# Mutations in an antibody Fv designed against a Flavobacterium DUF4907 domain-containing protein

Target sequence: MKNQFIVVLIIVCLIGCRKEPQFSTATFQTRNGWGYTIAINKKVVIKQSIIPTVVGNQSFVTKKEALKTAAVVLRKLKRFGNPTLTKNEIDSLQITYQHE

Starting Fv, numbered sequentially along each chain: VH: DVQLQESGPSLVKPSQTLSLTCSVTGDSLSRDPWSWIRKFPGNRLEYMGYVDDDGDTHYNPSLKSRISITRDTSKNQYYLDLNSVTTEDTATYYCANKPGDYWGQGTLVTVSA VL: DIVLTQSPATLSVTPGNSVSLSCRASQSVGFIVHWYQQKSHESPRLLIKYAFFQDSGIPSRFSGSGSGTDFTLSINSVETEDFGMYFCQQRFTPLPTFGGGTKLEIK

Here is the predicted structure of the unmutated complex.
């Protein structure tokens, strides 16, 4: 069963870039919160339903937190192509989650 | 329009330091990572390292003890220093925007006694 | 580190024919593979980004495909200016790595 809302944010290249990849992010609803997707030309290449590095497989509490995290992943993807977030990167985003 | 140009010596003796300059026009060093990449005889490419937009550096582990990449944002230049060279460091050296979106012309550096 | 193995090492082709160049990664790199062309006495030129997106100004006869560990650069109807070296690059890890290259030559 797919319970997802995909909001595609298309960044238009103002300098007339032809054939440049069009990156977009969207959120989707999980059982207990929110996840994000990253797409290139409408092809979803990342789907993240839980907060990375956090114990307990917790989803993002809000759409805003999911999108804020997705923005960092997108920047890393564009620069060096490593989409994996470190614990330090997650901590710097001040994402709300339950500790043990 | 981004242009990169390598400059430095074409001949370096073993055990010396190889020092190269990349001059960048059409973009600012403070917005992107900037790389050094070399091509050996036999067409093998090796990614050497980069300096990022915050001035932090990241190096190929095989070169880590010998490599230094620095920049001068006021001159819009960044630099490669490779210490203790041997003949195996003979290669064409390129500067590049990011890991290879735009490349300089390349400069052949020969390490020979 | 992630090793990229390109095959064949040399590929001989008559202009007008189509070819496929292979790049295989030692571990999954998702879709984060770029392809470069280097002609004699020139600097490398970015052809394909993120496995399948042509860079600006690249002829439509160049296309890319694949994900995970297996990637392909295809050239439909090779032209004489296409001869040279072709390299794949992964940018999935913090330090990018290149494949060993495929030489595309006439005949």
């Amino acid at each position: 069963m797919k319970n997802q809302f995909i909001v595609v944010l298309i960044i238009v290249c103002l300098i007339g870039c032809r054939k440049e990849p069009q990156f977009s992010t969207a959120t989707f609803q999980t059982r207990n919160g929110w996840g994000y997707t990253i797409a290139i030309n409408k092809k979803v290449v990342i789907k993240q339903s839980i907060i990375p590095t956090v114990v307990g497989n917790q989803s993002f509490v809000t759409k805003k937190e999911a999108l804020k995290t997705a923005a960092v992943v997108l920047r890393k993807l564009k620069r060096f192509g490593n989409p994996t977030l470190t614990k330090n990167e997650i901590d710097s985003l001040q994402i709300t989650y339950q500790h043990e | 329009d981004v242009q990169l140009q390598e400059s430095g010596p074409s001949l370096v003796k073993p055990s010396q330091t190889l020092s190269l300059t990349c001059s960048v026009t059409g973009d600012s060093l403070s917005r992107d990572p900037w790389s050094w990449i070399r091509k050996f005889p036999g067409n093998r490419l090796e990614y050497m390292g980069y300096v990022d937009d915050d001035g932090d550096t990241h190096y190929n582990p095989s070169l880590k003890s010998r490599i230094s990449i620095t920049r001068d944002t006021s001159k819009n230049q960044y630099y490669l220093d490779l210490n203790s060279v041997t003949t195996e460091d003979t290669a064409t050296y390129y500067c590049a925007n990011k890991p290879g979106d735009y490349w300089g012309q390349g400069t052949l550096v020969t390490v020979s006694a | 580190d992630i090793v990229l193995t390109q095959s064949p090492a040399t590929l001989s082709v008559t202009p007008g024919n189509s070819v496929s160049l292979s790049c295989r990664a030692s571990q999954s790199v998702g879709f984060i593979v770029h392809w470069y062309q280097q002609k004699s006495h020139e600097s490398p030129r970015l052809l394909i980004k993120y496995a399948f997106f042509q860079d600006s100004g690249i002829p439509s006869r160049f296309s890319g495909s694949g994900s995970g560990t297996d990637f392909t650069l295809s050239i439909n109807s090779v032209e004489t200016e296409d001869f040279g070296m072709y390299f794949c690059q992964q940018r999935f890890t913090p330090l990018p790595t290149f494949g060993g290259g495929t030489k595309l030559e006439i005949k």

All structures and effects described here are computational predictions, evaluated at the binding interface rather than measured.

## Round 1: light F92W

The light F92W mutation seems to help predicted binding. Light Phe92, in CDR-L3, packs against target Pro83. Tryptophan keeps that contact, and its backbone adds a hydrogen bond to target Thr84, perhaps because the larger ring seats the loop differently. This variant becomes the parent, the design on which further mutations are made.

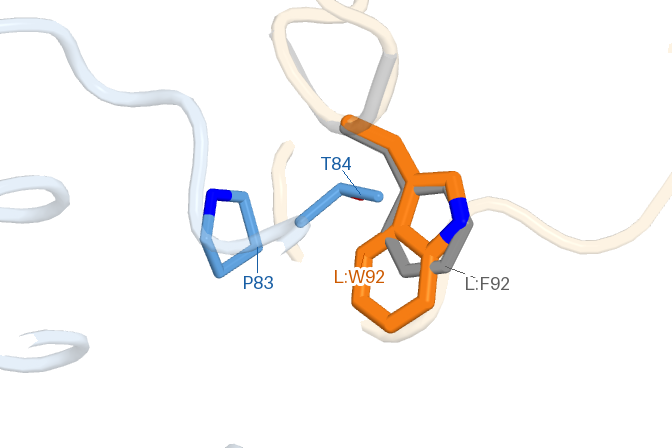
Light F92W near target Pro83 and Thr84, with the old binder overlaid on the new pose (old side chain gray, new orange, target residues blue). These views use one predicted model apiece and draw its polar contacts as dashes; a bond that most other predictions lack is treated as absent in the text.

## Round 2: light R91Q and P94I

The variant carrying light R91Q and P94I is predicted to associate far less readily than the parent. In the parent's CDR-L3, Arg91 rests on target Gly81 and Pro94 grazes target Asn82. The variant has no reliable pose, and the loss cannot be assigned to either mutation. Both are discarded.

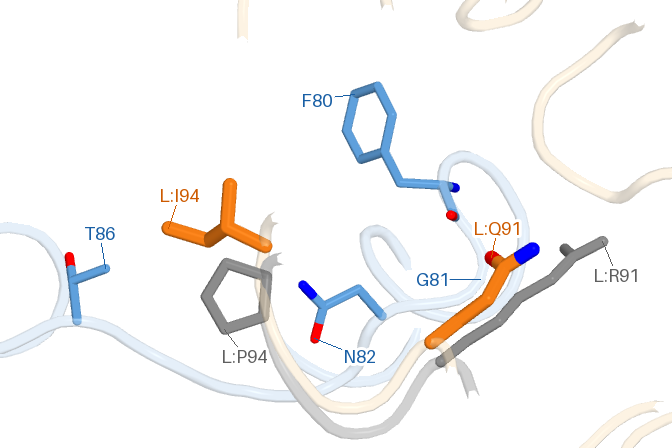
Light R91Q and P94I beside target Phe80, Gly81 and Asn82.

## Round 3: light R91M

With light R91M, the binder is expected to bind less tightly. Methionine is long and flexible like the arginine that lies against target Gly81, but uncharged. In this parent it appears to be an incomplete substitute, although the modelled complex is too uncertain to show why. The parent is retained.

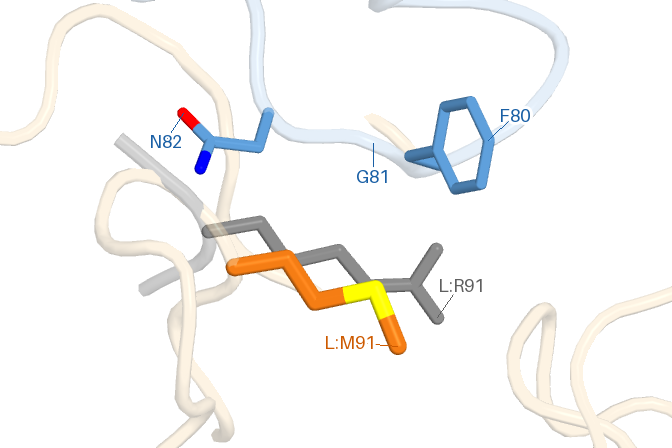
Light R91M beside target Phe80, Gly81 and Asn82.

## Round 4: light F52L

Given light F52L, the variant is expected to roughly equal the parent in binding. Phenylalanine and leucine at this CDR-L2 position both pack against target Lys43, suggesting that the contact needs nonpolar surface but not an aromatic ring. Light Phe52 stays.

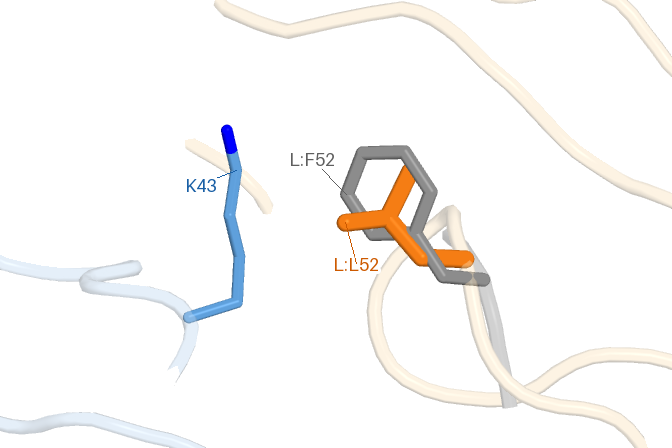
Light F52L next to target Lys43.

## Round 5: heavy D52E and light F31M

The complex with heavy D52E and light F31M is predicted to be about as tight as the parent's. Neither acidic residue at heavy position 52 touches the target consistently. In CDR-L1, Met31 preserves the phenylalanine's contact with target Val45 and also reaches target Lys43, while light Tyr50 loses its packing on target Leu77. These changes may offset each other, and the pair is not kept.

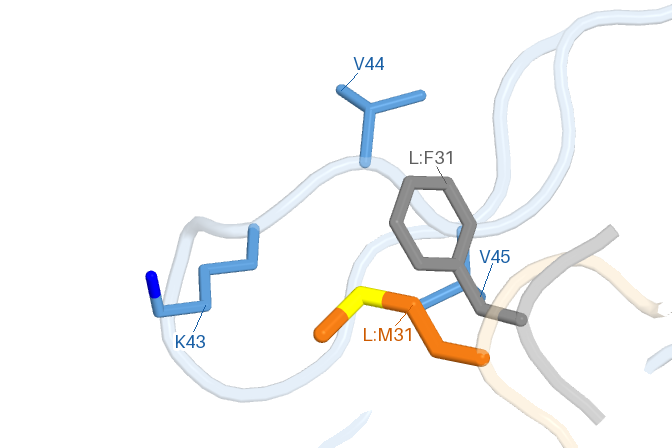
Light F31M alongside target Lys43, Val44 and Val45.

## Round 6: light I32H and P94V

Swapping in light I32H and P94V yields a much weaker predicted binder. In the parent, light Ile32 packs against target Pro83 and light Pro94 only brushes target Asn82; the variant cannot be placed with confidence. Polar histidine may suit a nonpolar contact poorly, or losing proline may loosen CDR-L3. Round 2 also replaces Pro94, but neither round isolates it. The parent is unchanged.

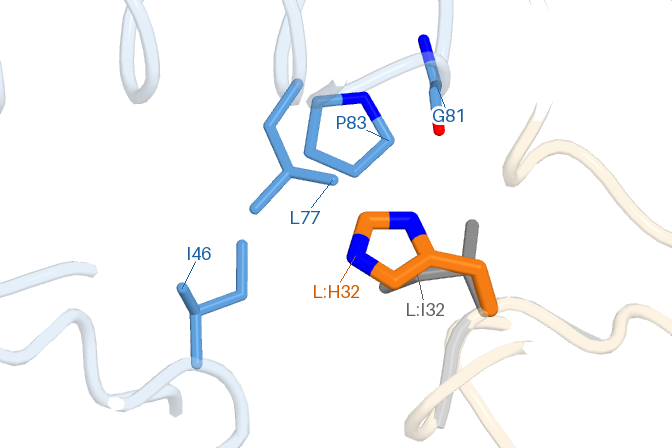
Light I32H, overlaid on the parent's pose, with target Ile46, Leu77, Gly81 and Pro83.

## Round 7: heavy S30H and light T93Y

Together, heavy S30H and light T93Y seem to do little to predicted binding. Heavy position 30 makes no lasting target contact before or after, and light Tyr93, like the threonine, only skims target Asn82. Light Phe31 gains contacts with target Ile40, Ile46 and Leu77, without evident benefit. Neither mutation is carried forward.

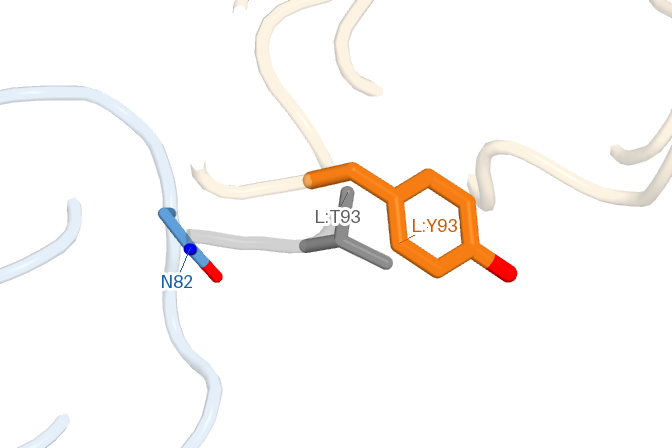
Light T93Y near target Asn82.

## Round 8: heavy D53W

The heavy D53W variant is predicted to associate about as readily as the parent. Asp53, in CDR-H2, forms a salt bridge with target Arg79, whereas tryptophan packs against the same residue. An indole ring can lie favorably along arginine, which may compensate for the lost charge pair. Heavy Asp53 is retained.

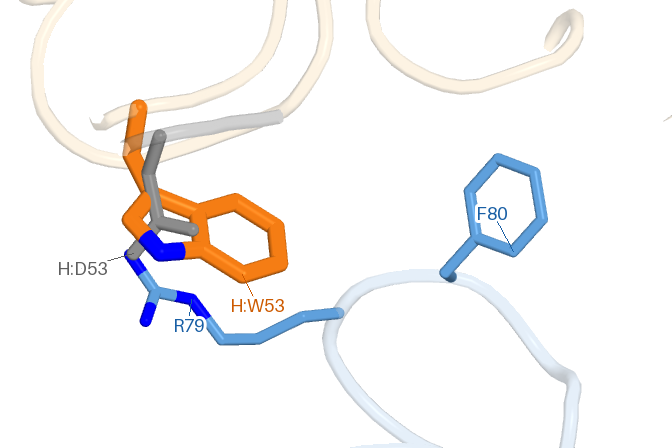
Heavy D53W with target Arg79 and Phe80.

## Round 9: heavy P99T

With heavy P99T, the binder is expected to bind much less tightly. Pro99, in CDR-H3, packs against Phe80 at the end of a target helix. The threonine variant has no dependable pose; its hydroxyl is plausibly a poor partner for that nonpolar ring. The mutation is dropped.

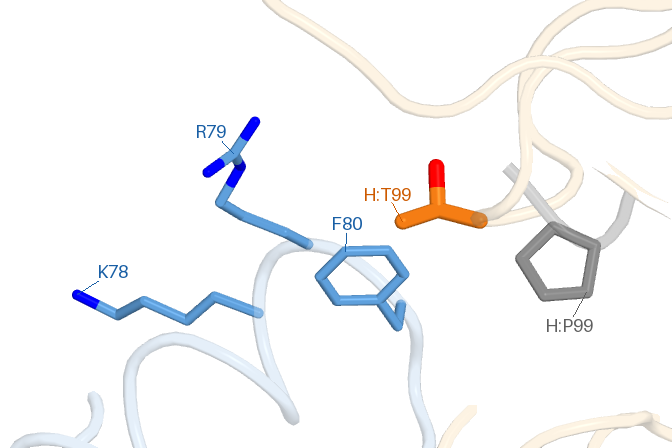
Heavy P99T, overlaid on the parent's pose, with target Lys78, Arg79 and Phe80.

## Round 10: light R91S

Given light R91S, the variant is expected to fall far short of the parent in binding. Its placement on the target is uncertain. Serine costs more than methionine does in round 3, possibly because it is too short and polar to replace the arginine's packing on target Gly81. The parent stands.

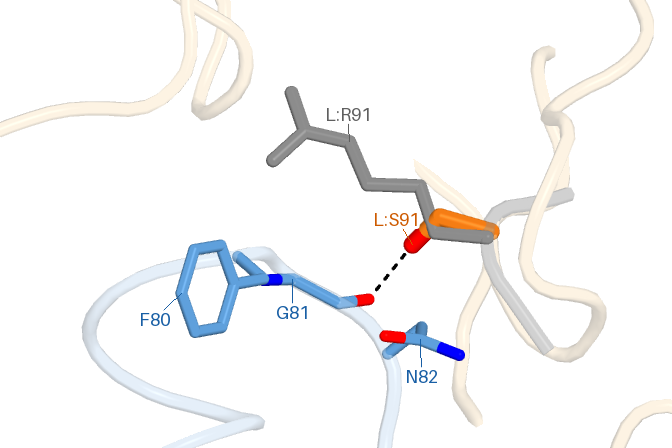
Light R91S beside target Phe80, Gly81 and Asn82.

## Round 11: heavy P99Q

The complex with heavy P99Q is predicted to be less tight than the parent's, and its geometry is unreliable. The penalty is milder than with threonine, but both results suggest that a polar side chain poorly replaces proline against target Phe80. Glutamine is not adopted.

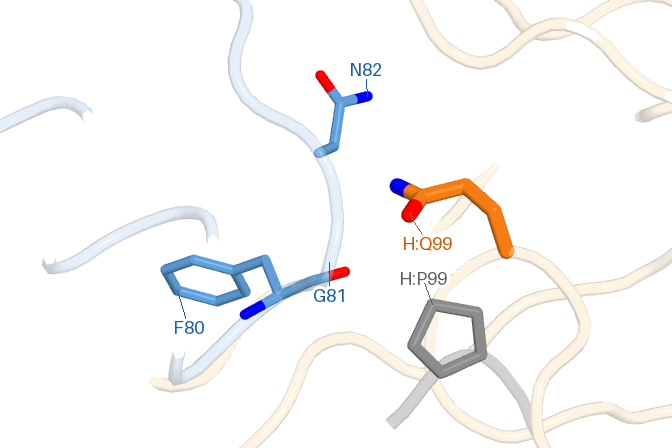
Heavy P99Q near target Phe80, Gly81 and Asn82.

## Round 12: heavy K98Y and light F53N

Introducing heavy K98Y and light F53N leaves a far weaker predicted binder. In the parent, heavy Lys98 hydrogen-bonds to the backbone of target Lys78 and packs on target Arg79, while light Phe53 covers target Ile40 and Asn41. Removing either the amine or the phenyl ring could be responsible, and no trustworthy pose emerges. Both mutations are discarded.

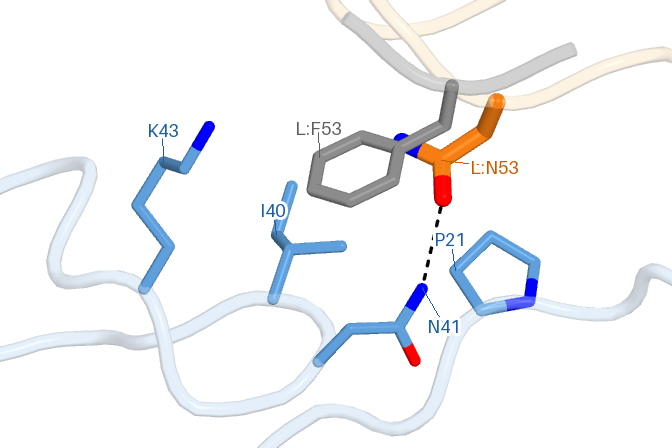
Light F53N with target Pro21, Ile40, Asn41 and Lys43.

## Round 13: light G30Q and P96T

The combination of light G30Q and P96T seems to improve predicted binding. Light Gly30 has no stable target contact, whereas glutamine packs against target Ile46 and Lys47 and hydrogen-bonds to the Lys47 backbone. Light position 96 makes no regular contact as proline or threonine.

Elsewhere, light Phe31 gains target Val44, and light Ile32 and Trp92 reach target Ile46. Heavy Pro99 loosens from target Phe80, light Tyr50 loses a hydrogen bond to the target Leu77 backbone, and light Phe53 leaves target Asn41. Closer engagement of the target strand may outweigh these losses, though neither mutation is tested alone. Both enter the new parent.

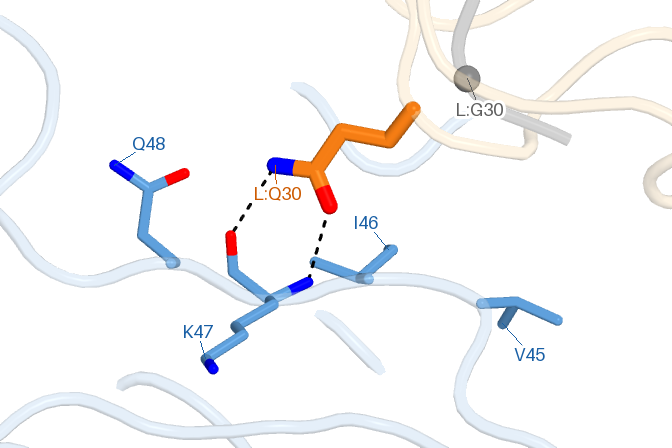
Light G30Q along target Val45, Ile46, Lys47 and Gln48.

## Round 14: heavy P99I and light R91M

The variant with heavy P99I and light R91M is predicted to associate more readily than the parent. In that parent, heavy Pro99 only grazes target Phe80 and Gly81, and light Arg91 only skims target Gly81 through Pro83. Isoleucine now packs against Phe80, and methionine against Gly81. Heavy Lys98 trades its contacts with target Lys78 and Arg79 for a hydrogen bond to the Phe80 backbone, while light Trp92 gains packing on target Thr84 and releases target Ile46.

Nonpolar isoleucine plausibly suits Phe80 better than threonine or glutamine. R91M alone is unfavorable in round 3, so its effect may depend on Ile99 or the round 13 mutations, or isoleucine may outweigh its cost. Both are carried forward.

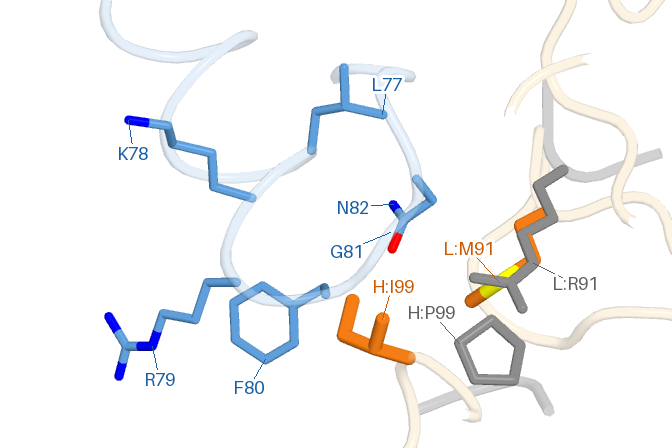
Light R91M and heavy P99I around target Leu77 through Asn82.

## Round 15: light F31K

With light F31K, the binder is expected to bind more tightly. Lysine preserves the phenylalanine's packing against target Lys43, Val44 and Val45, presumably through its aliphatic stem, and a backbone-to-backbone hydrogen bond forms with Val45. The slimmer side chain may let CDR-L1 settle against the strand; the contacts show no role for its charge. The mutation is kept.

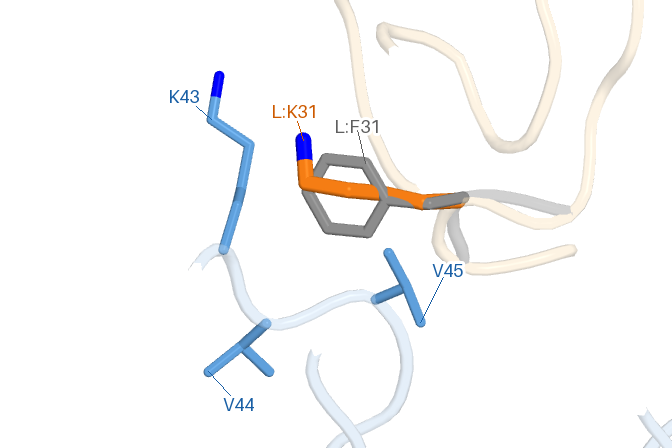
Light F31K alongside target Lys43, Val44 and Val45.

## The resulting design

The best design carries heavy P99I and light G30Q, F31K, R91M, F92W and P96T. It has a confidently modelled interface and is predicted to bind far better than the starting Fv.

Final sequence: VH: DVQLQESGPSLVKPSQTLSLTCSVTGDSLSRDPWSWIRKFPGNRLEYMGYVDDDGDTHYNPSLKSRISITRDTSKNQYYLDLNSVTTEDTATYYCANKIGDYWGQGTLVTVSA VL: DIVLTQSPATLSVTPGNSVSLSCRASQSVQKIVHWYQQKSHESPRLLIKYAFFQDSGIPSRFSGSGSGTDFTLSINSVETEDFGMYFCQQMWTPLTTFGGGTKLEIK

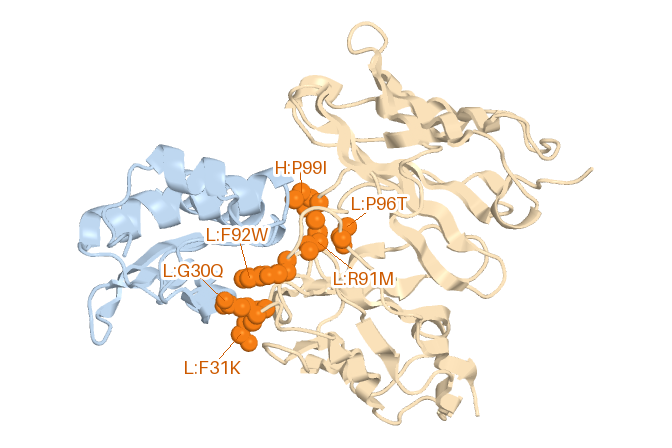
The whole final complex, with the target pale blue, the binder pale orange and side chains differing from the start as orange spheres.

## What the predictions favor against this target

Around target Phe80, the predictions favor nonpolar packing from heavy Pro33 and Ile99, with heavy Lys98 bonding to the target backbone. Neighboring target Arg79 accepts either aspartate or tryptophan at heavy position 53. The target loop from Gly81 to Thr84 favors tryptophan at light position 92 and a long side chain at light position 91, where methionine is supported only alongside the other retained mutations.

Along the target strand from Lys43 to Lys47, the favored arrangement combines packing with hydrogen bonds to the target backbone, supplied by light Gln30 and Lys31, while light Ile32 spans target Ile46 and Pro83. The aromatic light Tyr50, Phe52 and Phe53 cover the patch around target Pro21, Phe23 and Ile40, with leucine tolerated at position 52.

The predictions disfavor polar residues at heavy position 99 and serine at light position 91. Replacing heavy Lys98 or light Ile32, Phe53 or Pro94 also warrants caution, although each is changed only within a pair that sharply lowers predicted binding.